The target was a thioredoxin domain-containing protein from a viral metagenome, possibly a single domain of it. The binder, an antibody Fv, was modelled against a largely helical site that included the target's C-terminus.

Target sequence: MPALPLLTELRDRAHFAEVLQKNPGLFIVKFGAEWCGPCKKIEGLVHEWFEQTNEKVQCAVIDVDEAFDVYAFLKSKKMVNGIPAILCYEKGNINYVPNDVVIGADPEQVGAFFTRCLSKVM

Starting design: VH: EVQLVQSGAEVKKPGESLKISCKGSGYSITNDFIGWVRQMPGKGLEWMGIIKVSNGVTRYSPSFQGQVTISADKSISTAYLQWSSLKASDTAMYYCARTDIREGALVLDIWGQGTMVTVSS VL: DIQMTQSPSTLSASVGDRVTITCRASQSIYSFFAWYQQRPGKAPKLLIYKASTLESGVPSRFSGSGSGTEFTLTISSLQPDDFATYYCQHLDFVRPPLTFGQGTKVEIK

Predicted structure:
């Protein structure tokens, strides 16, 4: 169980901004969808990482079909260009530009991304 | 020169407590991950867990969860491994190692000289 | 947990021999993998990280290869200082513990 409750909803950009403002250390958000075949390749790896986080890490698992405003905004700003996408925001970063990102379902790249996140908060 | 220097050998009785140390020499370990590795006599290496010195966050191998405490004092650039009640089966060599992250990959690149812990009645 | 299995457990070799040690992971660990050397009475020493990258100061006779579940350490021409025990380790931090193989002892023939 992650130390902080997993967020499953980012209602709109105001809510996204609020989450960034309240960031306890890192905010890590995964964008995916149930219809996304490649997302399934990394689902277990992402779950294992999120289960191990402490109170300095706020995690979110977001279905793009249920968070269209936030995802479309980030896509329009070229922060993401597909799913799965996992973004890392450091405490104090209230900008939509993430500190780190991994896009796609390459488990090695996702694993390396989480290792970099570990160095930021752990 | 960057080194990890561990505290000296210990001879203890079952039931006694113990805290051994791993200190950075020639640099500060404050921003490092320090891992602990056990080697029982004549046996291989066992990963026990890891700590980020700057904030004290730990992760344990399930085999060692609840058996030992890993801690750090960043003000003196030191990581610790601690038992509240030693058993004879804790007799082993204990190494600390810096776990560096290079391009997203882990590396245990600097090892302490080891601390021999002998637990016998 | 991810199991790391080395083979052989012990091998006898002469100076100048080509030595090959293998390590198998029970699940894919991609390239999150390292090799260590431990001489008798000494701390382990990193030889190779990220499966195939030679650590600074390690002689070029050492090489590593593999990815996924099967990895190989090769010593192209064994030297006297190479009689030691070698350990593999998985380093995929997403899936702790970061287990070691059981070791391969390289002994003089």
């Amino acid at each position: 169980m992650p130390a902080l409750p997993l967020l499953t909803e980012l209602r709109d950009r105001a809510h996204f901004a609020e989450v960034l403002q309240k960031n306890p250390g890192l905010f890590i958000v995964k964008f995916g969808a149930e219809w996304c075949g490649p997302c399934k390749k990394i689902e277990g790896l992402v779950h294992e990482w999120f289960e191990q986080t402490n109170e300095k890490v706020q995690c979110a698992v977001i279905d793009v079909d249920e968070a269209f405003d936030v995802y479309a905004f980030l896509k329009s700003k070229k922060m993401v260009n597909g799913i799965p996408a996992i973004l890392c925001y450091e405490k104090g970063n209230i900008n939509y530009v993430p500190n780190d990102v991994v896009i796609g379902a390459d488990p090695e790249q996702v694993g390396a991304f989480f290792t970099r996140c570990l160095s930021k908060v752990m | 020169e960057v080194q990890l220097v561990q505290s000296g050998a210990e001879v203890k009785k079952p039931g006694e407590s113990l805290k051994i140390s791993c200190k950075g020499s020639g640099y500060s370990i404050t921003n490092d991950f320090i891992g602990w590795v056990r080697q029982m006599p004549g046996k291989g290496l066992e990963w026990m867990g890891i700590i980020k010195v700057s904030n004290g966050v730990t992760r344990y191998s399930p085999s060692f969860q609840g058996q030992v405490t890993i801690s750090a004092d960043k003000s003196i650039s030191t990581a610790y491994l601690q038992w509240s009640s030693l058993k004879a089966s804790d007799t082993a060599m204990y190494y600390c190692a810096r776990t560096d992250i290079r391009e997203g990959a882990l590396v245990l690149d600097i090892w302490g000289q080891g601390t021999m812990v002998t637990v016998s009645s | 947990d991810i199991q790391m299995t080395q083979s052989p457990s012990t091998l006898s070799a002469s100076v100048g021999d080509r030595v090959t040690i293998t390590c198998r992971a029970s699940q894919s660990i991609y390239s999150f993998f390292a090799w260590y050397q431990q001489r008798p009475g000494k701390a382990p020493k990193l030889l190779i990280y990220k499966a195939s990258t030679l650590e600074s100061g390690v002689p070029s006779r050492f090489s590593g290869s593999g990815s996924g579940t099967e990895f190989t350490l090769t010593i192209s021409s064994l030297q006297p200082d190479d009689f030691a025990t070698y350990y593999c380790q998985h380093l995929d931090f997403v899936r702790p513990p970061l287990t070691f193989g059981q070791g391969t002892k390289v002994e003089i023939k």

Numbering is sequential along each chain, rather than by an antibody scheme. Binder residues are marked VH or VL, and unmarked residues belong to the target. The site comprised one helical stretch around Leu45 to Gln52 and another from Pro107 to Val121, followed by the terminal Met122. All structures and outcomes were computed, and none was confirmed by experiment.

## Step 1

VH F33L was paired with VL R95K. In CDR-H1, VH Phe33 had rested against Ser119 and Met122, while VL Arg95 in CDR-L3 had no lasting contact. The variant showed improved predicted binding and became the working design. The leucine retained only Met122, the lysine formed a salt bridge with Glu48, and VL Val94 also reached Glu48. The charge pair plausibly helped, although neither substitution was tested alone.

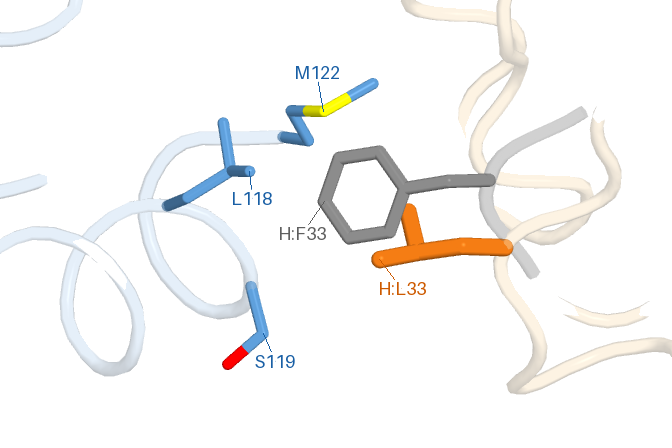
VH F33L beside Leu118, Ser119 and Met122, with the old side chain in gray, the new one in orange and target residues in blue. Only one of the repeated predictions is pictured each time, with dashes for its possible hydrogen bonds; the discussion ignores those that don't recur across predictions.

## Step 2

VH G104E and VL P96T replaced a CDR-H3 glycine that grazed Ala112 and Thr115 and a CDR-L3 proline lying against Gln52. Computed binding was much weaker, and the pair was discarded. The complex could not be modelled reliably. A glutamate may have crowded the helix or been repelled by Glu108, but the two effects were not separated.

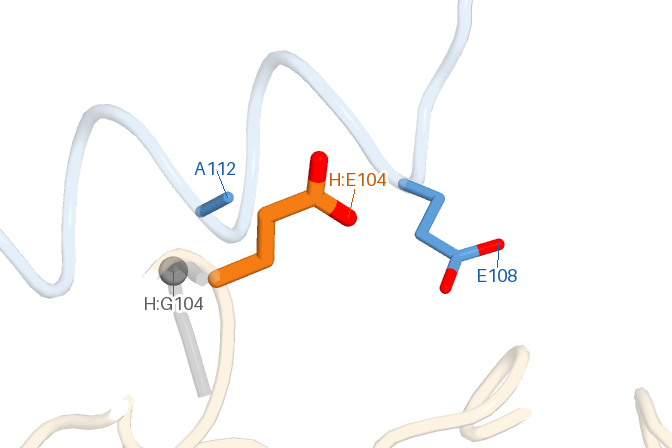
VH G104E with Glu108 and Ala112.

## Step 3

VL F32D replaced the CDR-L1 ring covering Glu108, Gly111 and Ala112. Under this variant, interaction was predicted to be strongly disfavoured, and the phenylalanine stayed. No dependable binding arrangement emerged. Aspartate probably failed to cover the flat glycine and alanine patch while bringing a like charge near Glu108.

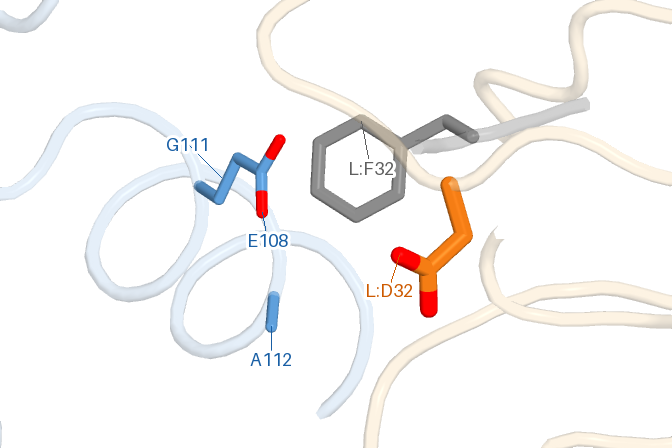
VL F32D with Glu108, Gly111 and Ala112.

## Step 4

VH L33M was combined with VL D92Y. The leucine had touched Met122, and the CDR-L3 aspartate had no stable partner. The variant's predicted grip was tighter than before, and both substitutions were carried forward. The methionine reached Ser119 as well as Met122, and the tyrosine met Leu45. VH Lys52 also settled against Ser119, while VH Asn55 and VH Arg59 lost hydrogen bonds to Met122 and Gln52, respectively. Added nonpolar contact from either substitution may have outweighed those losses.

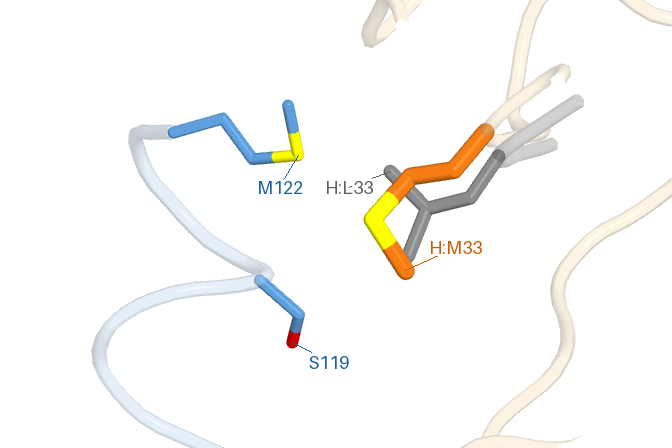
VH L33M with Ser119 and Met122.

## Step 5

VH M33F and VH N55D altered the methionine against Ser119 and Met122 and a CDR-H2 asparagine that brushed Lys120 and Val121. With both introduced, binding was expected to weaken, so neither was kept. The phenylalanine retained the methionine's partners, but the aspartate lost touch with the target, and new hydrogen bonds elsewhere did not compensate. A negative charge may have been unsuitable near the C-terminal carboxylate, though the rigid ring could also have contributed.

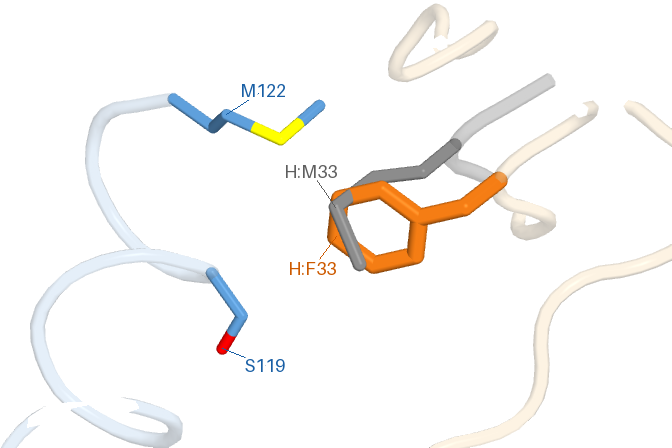
VH M33F with Ser119 and Met122.

## Step 6

VL P96T was now made alone, at a proline only lightly touching Gln52. The variant showed improved predicted binding and became the working design. The threonine made no sustained contact. VL Phe93 traded Leu118 for Trp49, and VH Lys52 no longer leaned on Ser119. Removing the proline may have let CDR-L3 settle better against Trp49. The result also pointed to VH G104E as the likelier liability in step 2, although the background had changed.

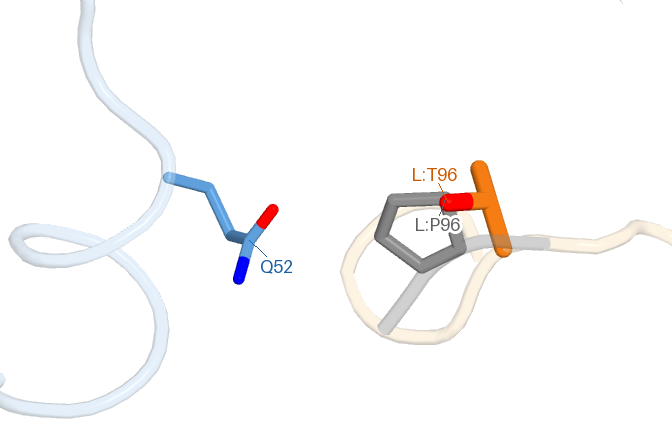
VL P96T with Gln52.

## Step 7

VL F33L and VL V94G replaced a CDR-L1 phenylalanine with no regular target contact and a valine lying against Glu48 and Trp49. Computed binding was essentially unaltered, and the pair was not adopted. The leucine stayed off the target. The glycine backbone and VH Arg59 hydrogen-bonded to Gln52, and VL Tyr92 to Trp49, perhaps offsetting the missing valine side chain and the loss of contact between VL Phe32 and Gly111.

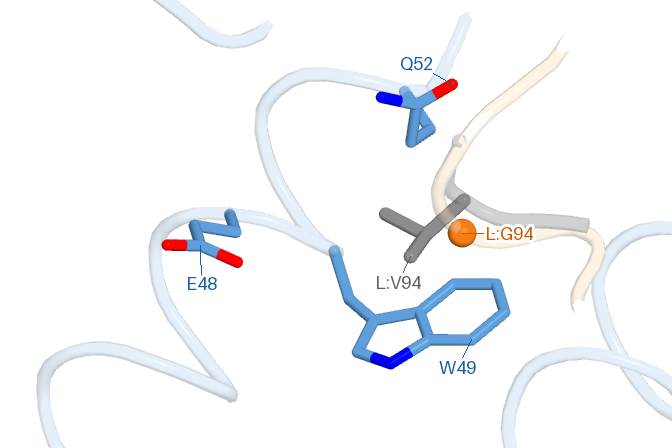
VL V94G with Glu48, Trp49 and Gln52.

## Step 8

VL F33L was next tested singly, again at a residue that did not engage the target. Interaction was predicted to be strongly disfavoured, and the substitution was dropped. The leucine made no contact either, but VH contacts shifted, with VH Met33 leaving Ser119 and VH Arg59 losing its bond to Met122. The ring may have supported the loops from within, but the contacts did not explain why its replacement was tolerated alongside VL V94G.

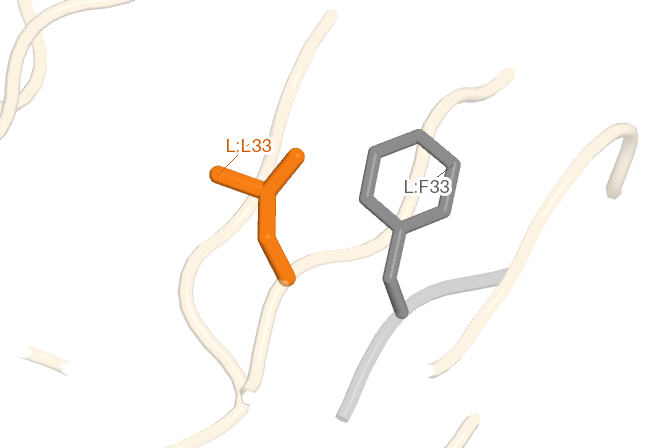
VL F33L, with no target residue close enough to be drawn.

## Step 9

VH V107I, at a CDR-H3 position without a steady partner, accompanied VL V94G, at the valine against Glu48 and Trp49. The modelled grip was about as tight as before, and the working design stood. The isoleucine remained out of contact, and the glycine skimmed Trp49 and Gln52. VL Tyr92 again hydrogen-bonded to Trp49, possibly compensating for the valine.

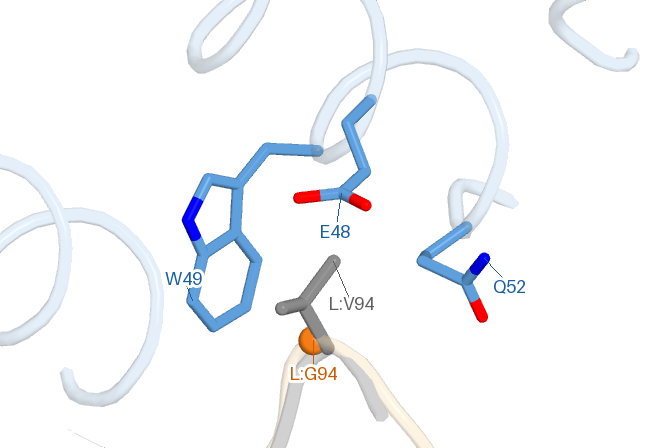
VL V94G with Glu48, Trp49 and Gln52.

## Step 10

VH N31D changed a CDR-H1 asparagine with no consistent target contact. With it introduced, binding was expected to stay about the same, and it was not retained. The aspartate also found no partner, suggesting that its charge lay too far from the target to matter.

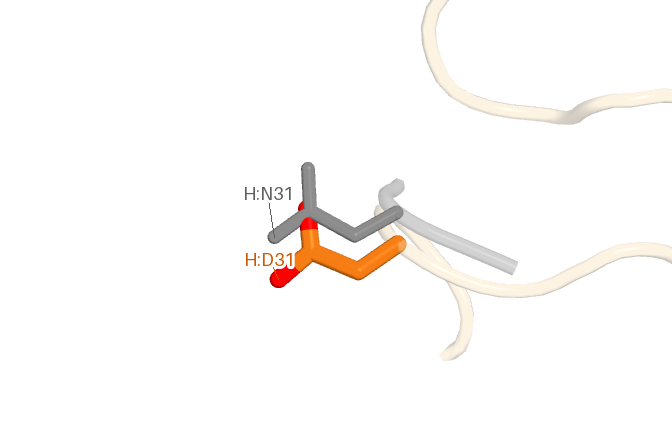
VH N31D, with no target residue near enough to be shown.

## Step 11

VH K52T was paired with VH G104N. The CDR-H2 lysine had hydrogen-bonded to the Ser119 backbone and lain along Lys120 and Met122, while the glycine grazed Ala112, Thr115 and Arg116. The variant showed greatly reduced predicted binding and was set aside. Its placement on the target was uncertain. Threonine may have been too short to reach the backbone, asparagine too bulky beside the helix, or both.

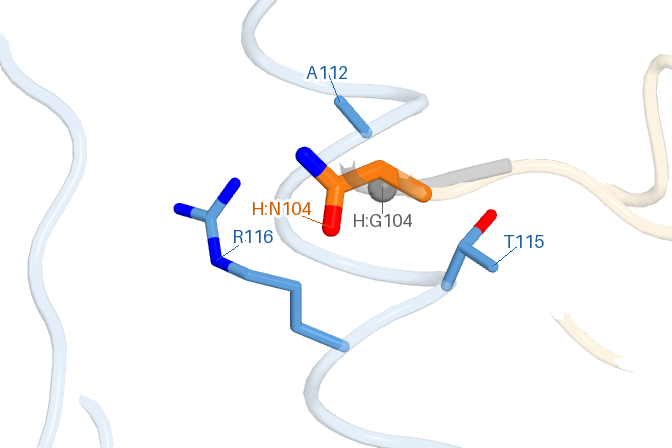
VH G104N with Ala112, Thr115 and Arg116.

## Step 12

VL K95H replaced the lysine that lay against Glu48 and formed a salt bridge with it. Computed binding was little altered, and the lysine was kept. The histidine made only slight contact with Glu48. The salt bridge therefore seemed dispensable here, which cautioned against crediting it for step 1.

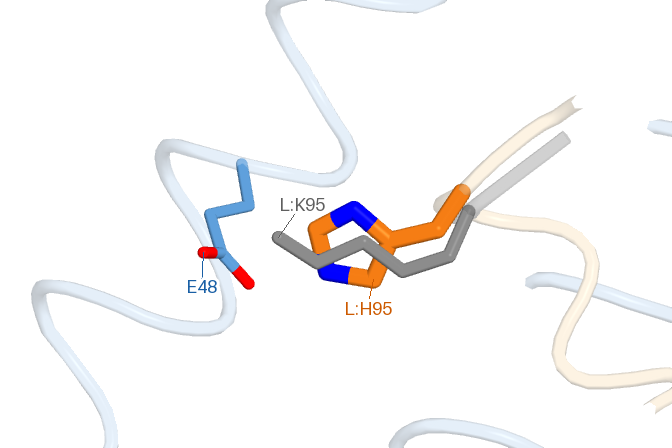
VL K95H with Glu48.

## Step 13

VH R59F and VH G104F replaced a CDR-H2 arginine hydrogen-bonded to the Gln52 and Met122 backbones and the glycine skirting Ala112, Thr115 and Arg116. Interaction was predicted to be strongly disfavoured, and both were discarded. VH Phe59 rested on Met122, while VH Phe104 just reached Glu108. VH Met33 and VH Ile101 both left Ser119. Loss of the arginine's hydrogen bonds or displacement by a bulkier CDR-H3 could have been responsible.

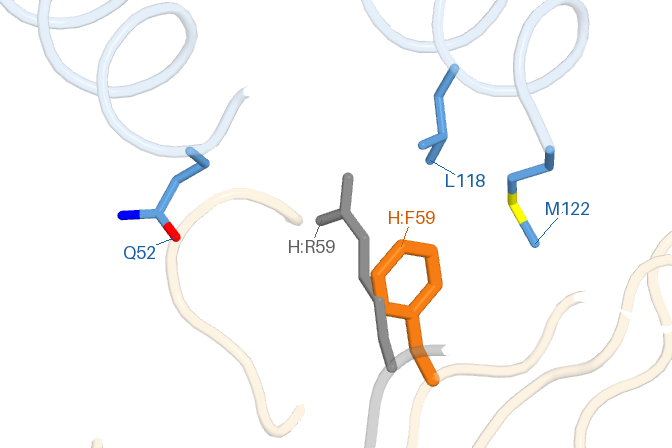
VH R59F with Gln52, Leu118 and Met122.

## Step 14

VH I50L and VH L106D changed a CDR-H2 isoleucine against Met122 and a CDR-H3 leucine against Thr115. The predicted grip was far looser than before, and neither was carried forward. No trustworthy complex was obtained. Placing a charge in a nonpolar contact seemed the likelier cause, though altered branching beside Met122 could not be excluded.

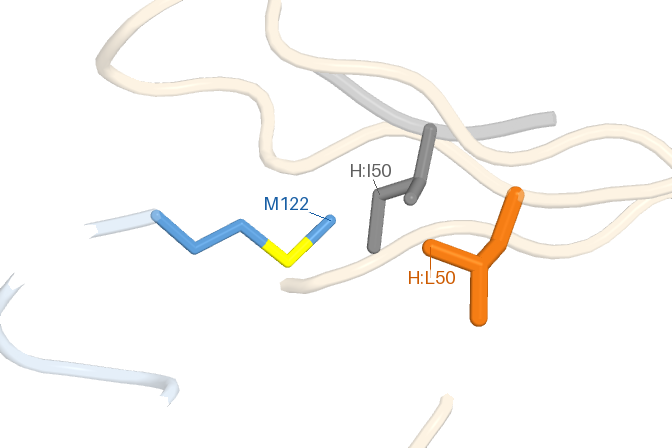
VH I50L with Met122.

## Step 15

VH I101D replaced the CDR-H3 isoleucine resting on Ser119. With it introduced, binding was expected to weaken sharply, so the isoleucine stayed. The aspartate only brushed Thr115 and Arg116, forming no salt bridge. VH Met33 also lost Ser119, and hydrogen bonds around the C-terminus rearranged. This position apparently needed nonpolar bulk more than a charge complementary to Arg116.

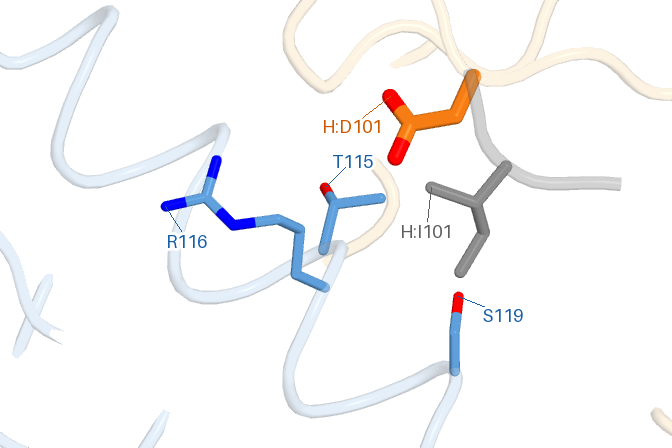
VH I101D with Thr115, Arg116 and Ser119.

## Step 16

VH G104Y and VL V94E altered the glycine near Ala112, Thr115 and Arg116 and the valine against Glu48 and Trp49. The variant showed greatly reduced predicted binding and was dropped. Its binding geometry could not be established. The tyrosine may have lacked room, and the glutamate may have been repelled by Glu48.

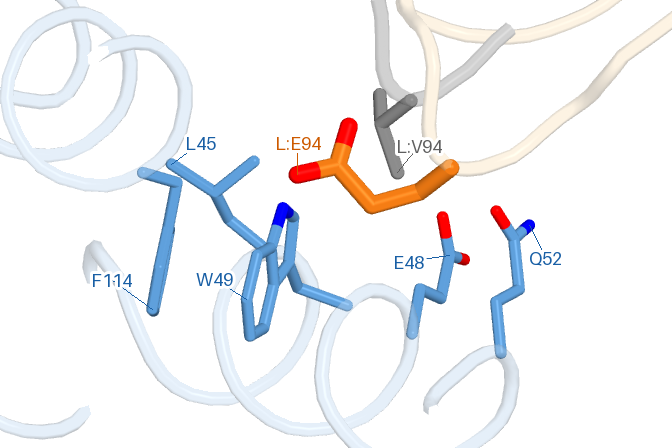
VL V94E with Leu45, Glu48, Trp49, Gln52 and Phe114.

## Step 17

VH K52R replaced the lysine that bonded to the Ser119 backbone and lay against Lys120 and Met122. Computed binding was about the same, and the working design was unchanged. Arginine preserved these contacts, suggesting that either long, basic side chain could serve. Elsewhere, VL Phe93 gained Ser119, while VH Arg59 lost its bond to Met122 and VL Phe32 left Glu108.

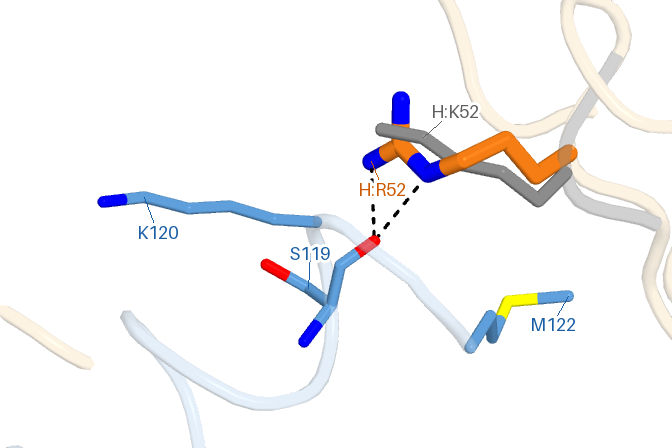
VH K52R with Ser119, Lys120 and Met122.

## The resulting interface

The best design was that of step 6, which differed from the start by VH F33M and VL D92Y, R95K and P96T. It was predicted to bind far better than the starting design, with a confidently modelled interface.

Final design: VH: EVQLVQSGAEVKKPGESLKISCKGSGYSITNDMIGWVRQMPGKGLEWMGIIKVSNGVTRYSPSFQGQVTISADKSISTAYLQWSSLKASDTAMYYCARTDIREGALVLDIWGQGTMVTVSS VL: DIQMTQSPSTLSASVGDRVTITCRASQSIYSFFAWYQQRPGKAPKLLIYKASTLESGVPSRFSGSGSGTEFTLTISSLQPDDFATYYCQHLYFVKTPLTFGQGTKVEIK

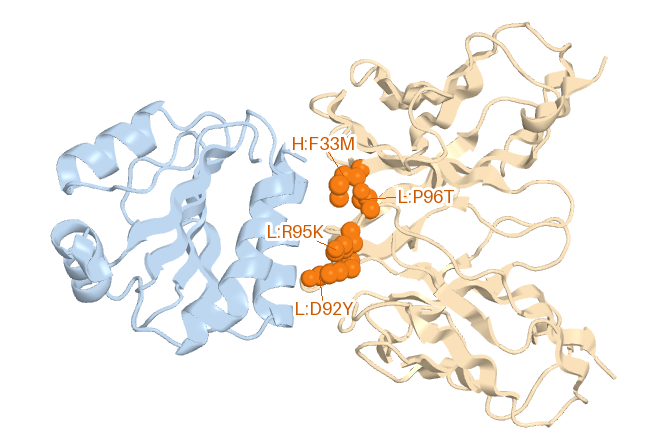
The final complex, with the target in pale blue, the binder in pale orange and side chains differing from the start as orange spheres.

At the target's C-terminus, the predictions favoured nonpolar side chains around Met122, supplied by VH Met33, Ile50 and Val57, together with hydrogen-bond donors to the target backbone: lysine or arginine at VH 52, VH Asn55 and VH Arg59. Along the preceding helix, they favoured aliphatic VH Ile101 and VH Leu106 against Ser119 and Thr115, and the VL Phe32 ring over Glu108, Gly111 and Ala112, with VL Tyr30 and VL Ser31 also engaging Glu108. At the other helix, the favoured design set aromatic VL Tyr92 and VL Phe93 against Trp49, with threonine preferred to proline at VL 96. The VL Val94 side chain and the VL Lys95 salt bridge appeared less essential.

The predictions argued against aspartate at VL 32 or VH 101, and against replacing VL Phe33 with leucine on its own. They also disfavoured variants with acidic residues at VH 55, VH 106 or VL 94, though each came with a second substitution. Every variant that replaced VH Gly104 was predicted to bind far worse, so glycine appeared the safest choice there, even though that position was never changed alone.